# Designing a minibinder against a Flavobacterium endonuclease

The site on this Flavobacterium endonuclease mixes exposed aromatic and aliphatic side chains with charged groups and a polar loop. A binder has to cover the greasy patches while offering partners to the polar groups it takes out of water.

Target sequence: MFQTVGEHNYFVYILTNKSKSVLYIGFTTNLKDRLHFHQNQEAHSKSFTARYNCFYLIYWEHYTDVQLAIDRETQLKKWSRIKKDDLINKINPDWRFLNEEI

Starting design, a helical minibinder of 69 residues: QNLYKLSDEEIKLFLKNARAALEKGKLVDIDGFEETYDFNFGEPSDSPVTQAYEKEFKEVYREIVEANQ

The two are predicted to dock like this:
């Protein structure tokens, strides 16, 4: 059942670094807030995204069922790099950084 | 060294405390949970132990989200 009033929003997303050599896959209930977190980490943070400067959003999916979002993130994390690239190329062939568009 | 990375025992305790809070009907901080996930499971791991904790983390996350609905 689709709900129209700002509830039950779950996102699976892919970040990359400036050179597009590294991919990070995550899930969240608030994509804007999560991007802000990734971009504003301390300089010596040991997180994957801080260590590899993965701050640039190139792909996302929206779900109203949290289990579907969790399952999708699990699936994507198991994929080869080639398979992830194929998914991104289909939706965002220019690999544009989407941070300001969401 | 690792400001936000938890040992396996610390992850176990974190998840135990989250489940206990849920059993008592307390709200659990989703943003803090997502941050903990990002710091501890954002990098792929070949460790079966780490993979098992990642799976359990996702199960608890779903329970938290559903309780907050």
């Amino acid at each position: 059942m689709f709900q129209t009033v700002g509830e039950h929003n779950y996102f699976v997303y892919i970040l990359t670094n400036k050179s597009k050599s590294v991919l990070y896959i995550g899930f969240t209930t608030n994509l804007k807030d999560r991007l802000h977190f990734h971009q504003n980490q301390e300089a010596h943070s040991k997180s994957f995204t801080a260590r590899y400067n993965c701050f640039y959003l190139i792909y996302w999916e929206h779900y109203t069922d949290v289990q579907l979002a969790i399952d999708r993130e699990t699936q994507l994390k198991k994929w080869s790099r080639i398979k992830k690239d194929d998914l991104i190329n289909k939706i965002n062939p220019d690999w544009r950084f989407l941070n300001e568009e969401i | 060294q690792n400001l936000y990375k938890l040992s396996d025992e610390e992850i176990k305790l974190f998840l135990k405390n989250a489940r206990a809070a849920l059993e008592k009907g307390k709200l659990v901080d989703i943003d803090g949970f997502e941050e903990t996930y990002d710091f501890n499971f954002g990098e792929p791991s070949d460790s079966p132990v780490t993979q098992a904790y990642e799976k359990e983390f996702k199960e608890v996350y779903r329970e938290i989200v559903e309780a907050n609905q």

All structures and outcomes here are computed predictions, not measurements. Every change is made in the binder, and each trial builds on the running best, initially the starting design.

## Trial 1

Glu54 to Asp shortens a side chain that forms a salt bridge with target Lys77, and Val65 to Phe enlarges one resting on target Tyr10 and Val66. The variant's predicted affinity falls sharply. No reliable bound arrangement emerges. Reduced reach or crowding by the ring could be responsible.

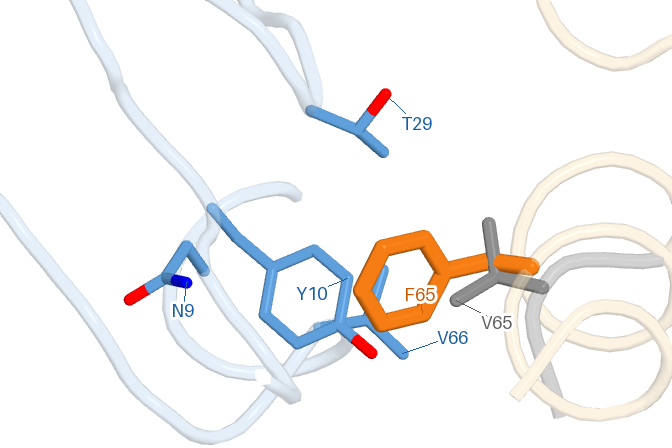
Val65 to Phe on the earlier pose, with the old side chain gray, the new one orange, and target Tyr10, Thr29 and Val66 blue. These views use one predicted model apiece and draw its polar contacts as dashes; the discussion ignores those that don't recur across predictions.

## Trial 2

The changes are Glu34 to Leu, Tyr37 to Lys and Glu43 to Arg. Glu34 bonds to target Thr28, Thr29 and Arg34, Tyr37 meets target Phe27, Glu73 and Lys77, and Glu43 meets target Phe48 and Arg51. With these changes, the target is expected to be held far more weakly. The binder's placement becomes uncertain, plausibly because its charge grows more positive opposite basic residues.

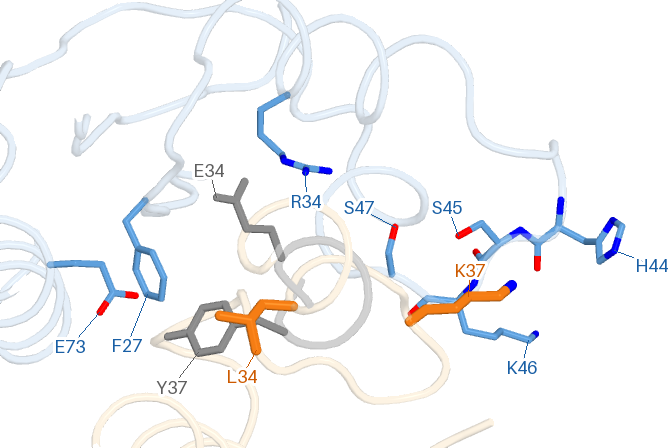
Glu34 to Leu and Tyr37 to Lys on the earlier pose, with target Phe27, Arg34 and Glu73.

## Trial 3

Glu35 to Ile and Phe39 to Tyr alter two residues lying against target Phe37, with Phe39 also reaching target Ser47. This binder is predicted to be much looser than the running best. It has no dependable docked structure, so the contacts offer no explanation.

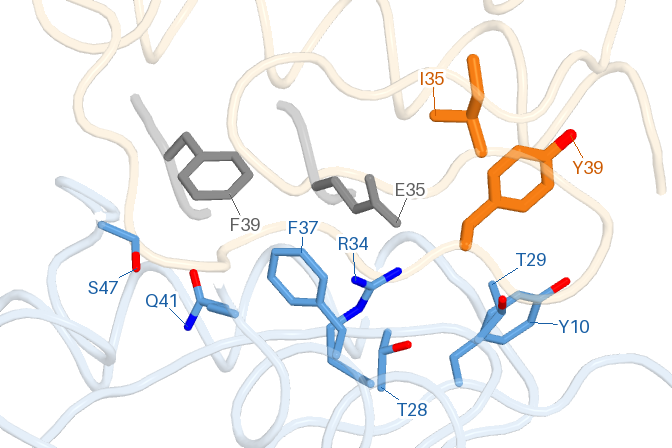
Phe39 to Tyr and Glu35 to Ile on the earlier pose, with target Arg34, Phe37 and Ser47.

## Trial 4

Phe39 to Tyr, beside target Phe37 and Ser47, now accompanies Tyr61 to Met, which replaces a ring covering target Phe27, Val66 and Ile70. Modelled association is strongly disfavored relative to the running best. No clear binding mode appears. Flexible methionine may cover that patch poorly, though its effect is not isolated.

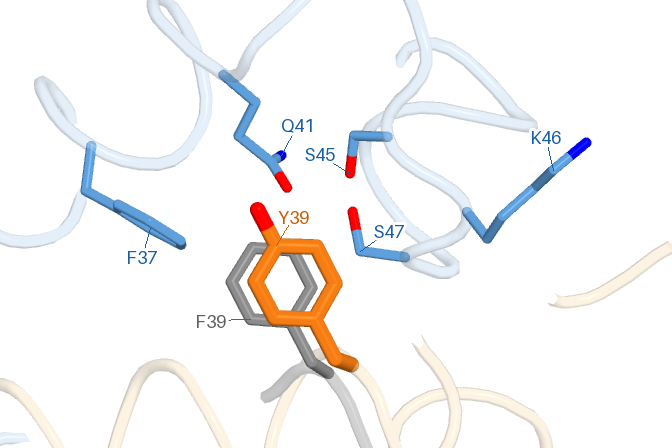
Phe39 to Tyr, with target Phe37, Ser45 and Ser47.

## Trial 5

Glu34 to Val removes the partner of target Thr28, Thr29 and Arg34, while Tyr61 to Arg replaces the ring on target Phe27, Val66 and Ile70. The predicted effect is a far looser hold. The complex is poorly defined. Valine's side chain cannot hydrogen-bond, and arginine's charge probably suits the hydrophobic patch badly.

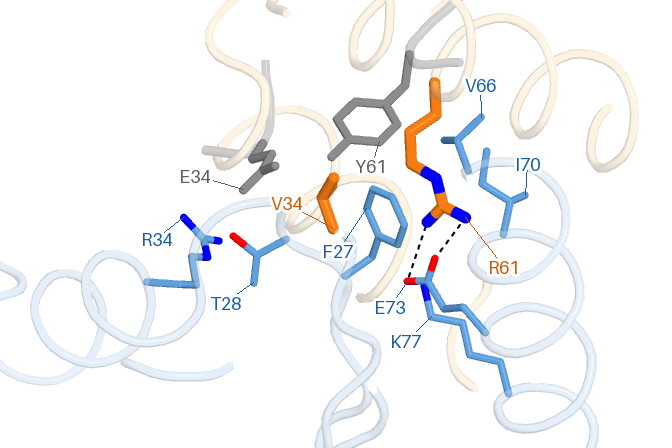
Tyr61 to Arg and Glu34 to Val, with target Phe27, Thr28, Arg34 and Ile70.

## Trial 6

Asp38 to Thr alters a residue that contacts target Tyr24 and His38 and pairs with target Arg34. Tyr61 to Phe takes the hydroxyl off the ring on target Phe27, Val66 and Ile70. Computed affinity decreases.

Thr38 keeps the hydrogen bond to target Tyr24 and touches target Phe37, but target Arg34 loses its salt bridges to binder positions 38 and 31. Phe61 no longer reaches target Ile70. Either the lost charge pairing or the reduced packing could account for the decline.

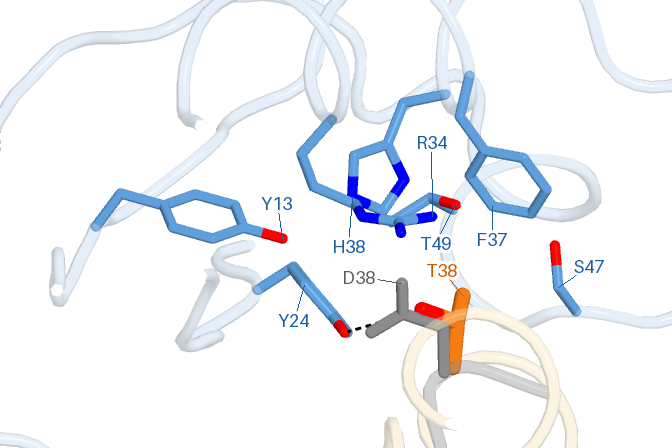
Asp38 to Thr, with target Tyr24, Arg34, Phe37 and His38.

## Trial 7

This trial combines Asn2 to Leu, Asp31 to Glu and Glu34 to Lys. Asn2 grazes target Lys46, and both acids pair with target Arg34. Were these adopted, the target would be held far more weakly, by prediction. The binder shifts, none of the new residues keeps a lasting contact, and binder Tyr37 leaves target Phe27 and Glu73. Charge reversal beside the arginine is a plausible cause.

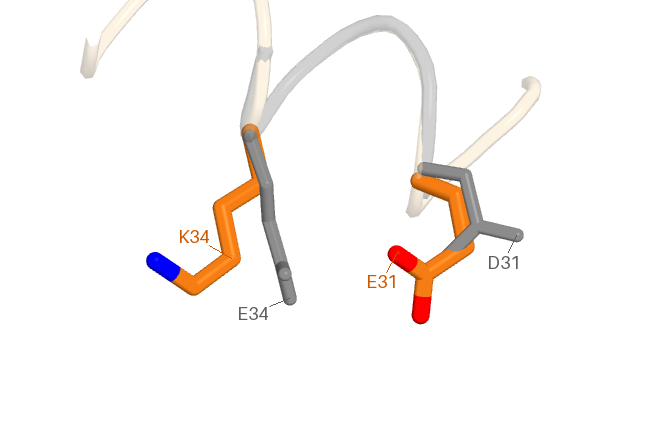
Glu34 to Lys and Asp31 to Glu, with the old binder overlaid on the new pose.

## Trial 8

Tyr37 to Glu comes with Lys58 to His. Both original residues contact target Phe27 and Glu73, and Lys58 also meets target Ile70 and Thr74. The prediction is for a much looser binder than the running best. Its position is unresolved. Both changes may deprive target Glu73 of partners, and one brings a like charge near it.

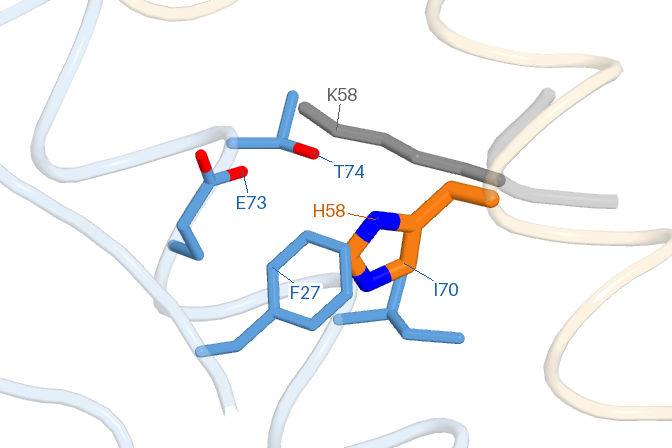
Lys58 to His on the earlier pose, with target Phe27, Ile70, Glu73 and Thr74.

## Trial 9

Tyr37 to Phe deletes the hydroxyl that bonds to target Glu73 and Lys77, and Val65 to Tyr adds bulk against target Tyr10 and Val66. Computed association is heavily disfavored, with no trustworthy docking. The hydroxyl may matter, but trial 1 also places a ring at position 65, so crowding is equally credible.

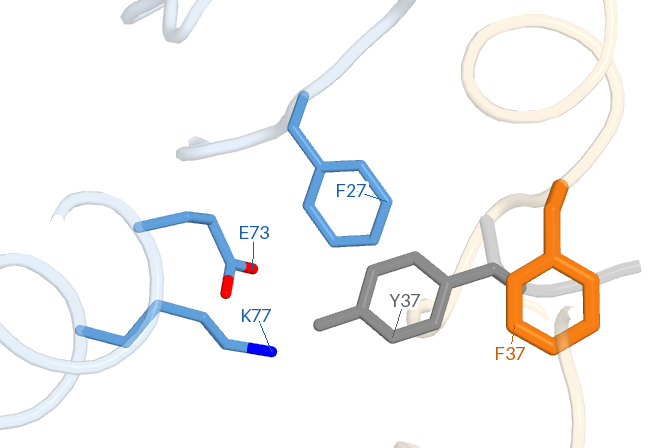
Tyr37 to Phe on the earlier pose, with target Phe27, Glu73 and Lys77.

## Trial 10

The changes are Ile30 to Val, Phe39 to Trp and Tyr61 to Glu. Ile30 skims target Thr29, Phe39 lies on target Phe37 and Ser47, and Tyr61 covers the patch around target Phe27. The modelled hold becomes far looser, and the binder finds no definite seat. A carboxylate on a greasy surface and an oversized indole are both suspects.

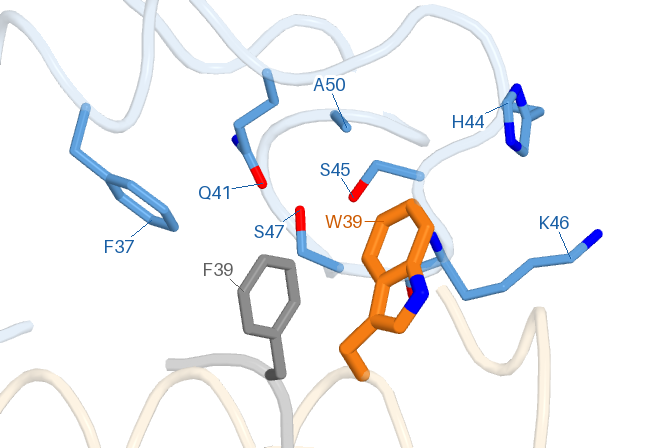
Phe39 to Trp on the earlier pose, with target Phe37, Ser45 and Ser47.

## Trial 11

Ala20 to Glu, at a position without regular target contact, joins Glu35 to Ile and Phe39 to Tyr, both against target Phe37. Predicted affinity drops steeply, and the bound geometry is uncertain. The added acid evidently does not rescue the pair from trial 3.

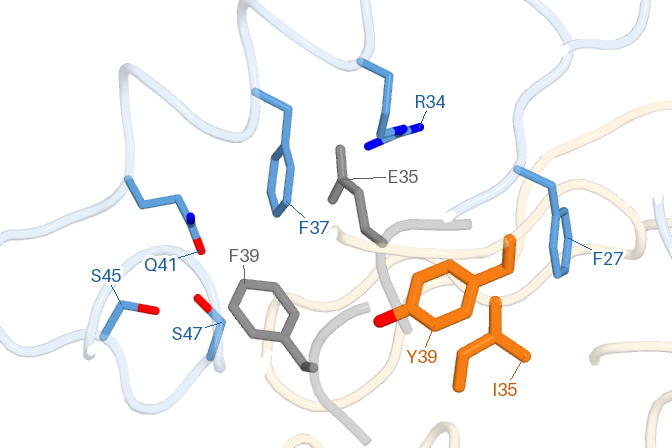
Phe39 to Tyr and Glu35 to Ile on the earlier pose, with target Arg34, Phe37 and Ser45.

## Trial 12

Gly42 to Ala adds a methyl group to a loop residue that only brushes target Tyr24 and Phe48. Ile64 to Ala trims a side chain with no consistent target contact. With these adopted, the target is predicted to be held more tightly, and both carry forward.

Ala42 now nestles against both aromatic rings. Elsewhere, binder Phe39 gains target Lys46, while binder Asp31 loses its salt bridge and binder Tyr61 leaves target Val66. The methyl probably fills a small gap and may stiffen the loop, although Ala64 could contribute indirectly.

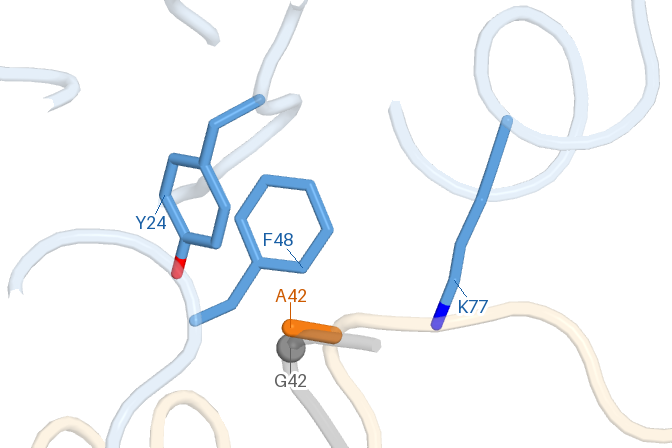
Gly42 to Ala, with target Tyr24, Phe48 and Lys77.

## Trial 13

Leu3 to Gln alters a contact with target His44, and Glu34 to Arg replaces the acid touching target Thr28, Thr29 and Arg34. This binder is expected to be far looser than the running best. It cannot be placed with confidence. As in trial 7, a positive charge at position 34 may repel the target's arginine.

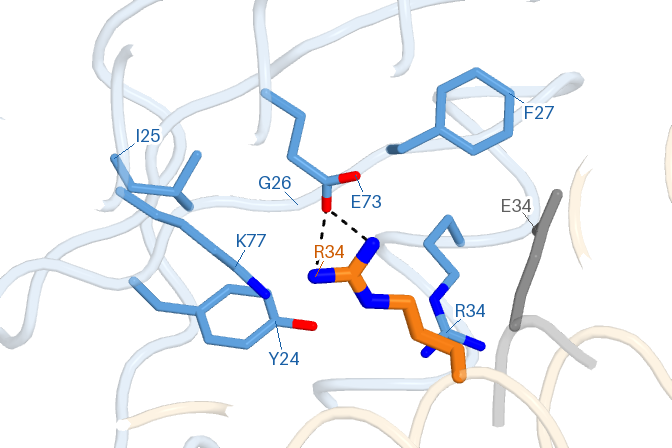
Glu34 to Arg, with target Tyr24, Phe27 and Arg34.

## Trial 14

Ser7 to Thr, at a position lacking stable target contact, accompanies Phe39 to Tyr, where the ring now rests on target Ser45, Lys46 and Ser47. Predicted association is favored over the running best, and both changes are kept.

Tyr39 hydrogen-bonds to target Ser45 while retaining the other loop contacts, and binder Asp31 regains its salt bridge to target Arg34. Thr7 stays off the interface, so the new hydroxyl at 39 is the likelier contributor. The losses in trials 3, 4 and 11 may therefore reflect the accompanying changes or the earlier background.

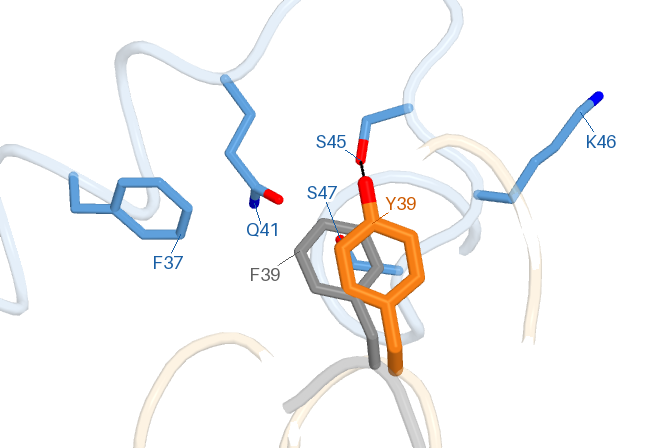
Phe39 to Tyr, with target Ser45, Lys46 and Ser47.

## Trial 15

Gly32 to Glu affects a helix position with no persistent target contact, and Glu66 to Leu affects one leaning on target Val66. The computed effect is a much looser hold. No convincing complex forms, and the contacts do not explain why, since leucine would ordinarily suit a valine neighbor.

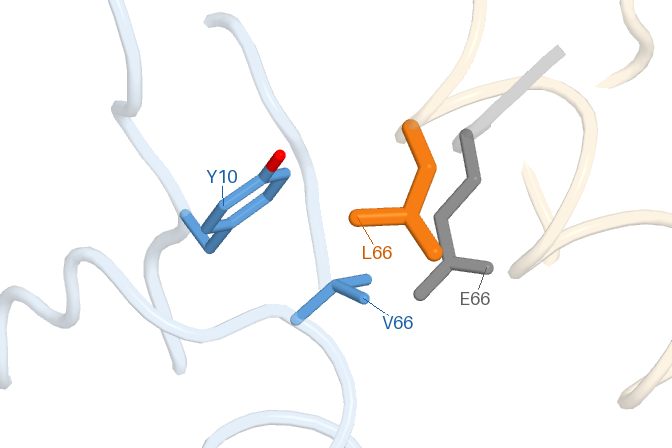
Glu66 to Leu, with target Tyr10 and Val66.

## Trial 16

Lys5 to Leu, Ile11 to Leu and Thr36 to Ile all replace residues that make no sustained contact with the target. Predicted affinity increases, and all three enter the running best.

Only Leu5 reaches the target, lying against its Lys46, while binder Asp31 again loses its salt bridge. Leucine may suit the lysine's hydrocarbon stem while removing a nearby like charge. The other changes could help by steadying the binder's helices.

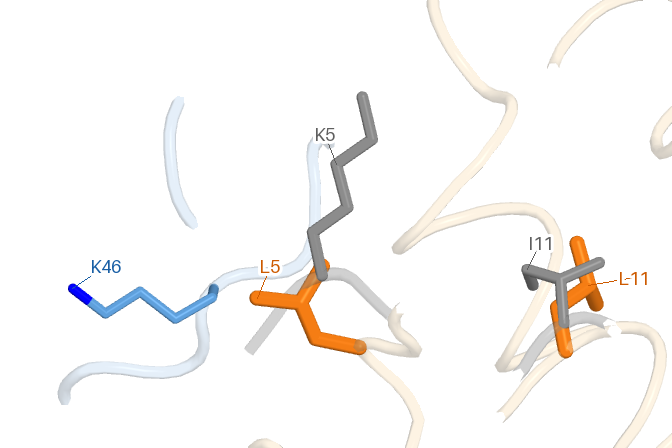
Lys5 to Leu and Ile11 to Leu, with target Lys46.

## Trial 17

The changes are Asp38 to Gln, Lys58 to Glu and Gln69 to Asn. Asp38 now hydrogen-bonds to target His38, Thr49 and the Phe48 backbone, Lys58 pairs with target Glu73, and Gln69 meets target His8 and Tyr10. With this set, the target is expected to be held far more weakly. The docking is unreliable. Gln38 may be too long for the polar network, and Glu58 would face another acid.

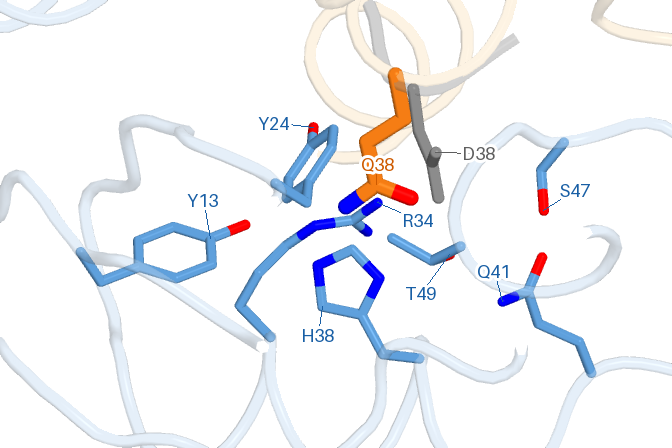
Asp38 to Gln on the earlier pose, with target Tyr24, His38, Ser47 and Thr49.

## Trial 18

Glu34 to Arg, beside target Thr28, Thr29 and Arg34, joins Ala42 to Val and Glu43 to Gln. Both loop residues touch target Phe48, and Ala42 also touches target Tyr24. The binder is modelled as much looser than the running best, with no settled orientation. Arg34 in the binder also features in the loss in trial 13, so the loop changes cannot be judged separately.

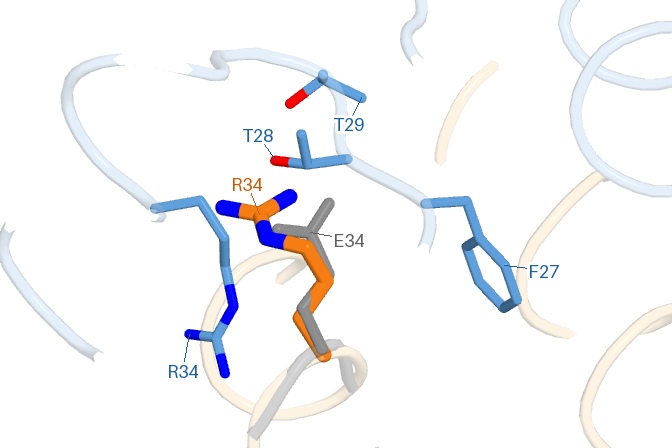
Glu34 to Arg on the earlier pose, with target Thr28, Thr29 and Arg34.

## Trial 19

Asn2 to Tyr replaces a residue that now lies against target Lys46 and hydrogen-bonds to its backbone. Ile30 to Phe enlarges one in glancing contact with target Thr29. Predicted association is strongly disfavored. Tyr2 has no lasting contact and Phe30 remains marginal, suggesting that the lost grip on the target loop matters, though the bulk at 30 may also contribute.

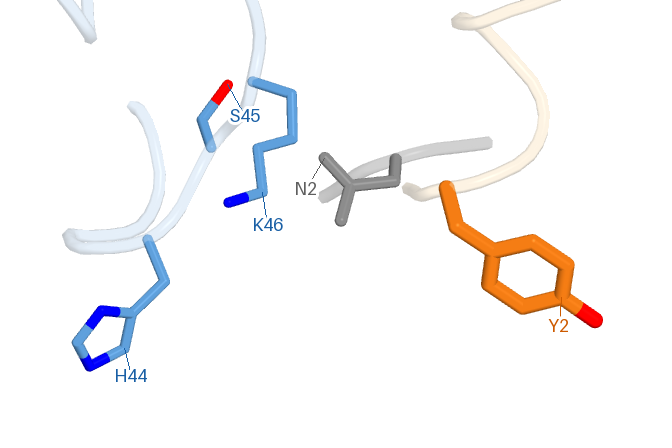
Asn2 to Tyr, with target His44, Ser45 and Lys46.

## The final design

The overall best is the design from trial 16, predicted to bind far better than the start. It carries Lys5 to Leu, Ser7 to Thr, Ile11 to Leu, Thr36 to Ile, Phe39 to Tyr, Gly42 to Ala and Ile64 to Ala.

Final sequence: QNLYLLTDEELKLFLKNARAALEKGKLVDIDGFEEIYDYNFAEPSDSPVTQAYEKEFKEVYREAVEANQ

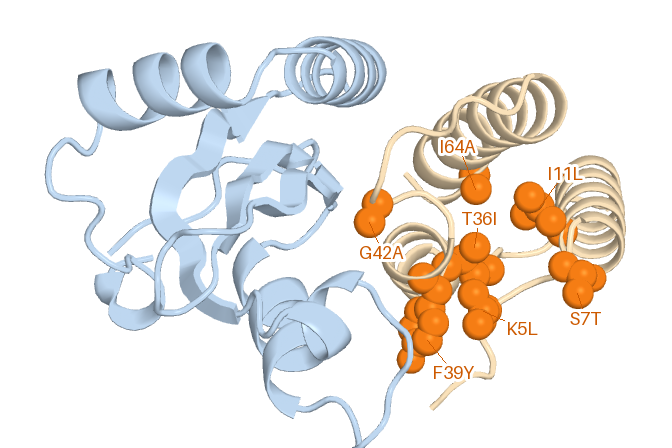
The final complex, with the target pale blue, the binder pale orange and side chains that differ from the start as orange spheres.

## What this target wants

The predictions favor a polar core on the binder's second helix. Glu34 accepts hydrogen bonds from target Thr28 and Thr29, the short acid Asp38 engages target His38, Phe48 and Thr49, and Tyr37 offers a ring to target Phe27 and a hydroxyl to target Glu73 and Lys77.

On the third helix, they favor complementary charges, with Glu54 facing target Lys77 and Lys58 facing target Glu73. Beside these, aromatic Tyr61 covers target Phe27 and Ile70, and compact Val65 fits against target Tyr10 and Val66.

The predicted gains accompany modest additions around target residues 45 to 48: a methyl at binder position 42, a phenol at 39 and a leucine at 5, with Asn2 retained to bond to the target backbone.

The predictions argue against positive or nonpolar residues at binder position 34, loss of the acid at 38 or the lysine at 58, replacement of either tyrosine at 37 or 61, and large rings at 2 or 65. Because every trial combines changes, each single-position preference remains an inference.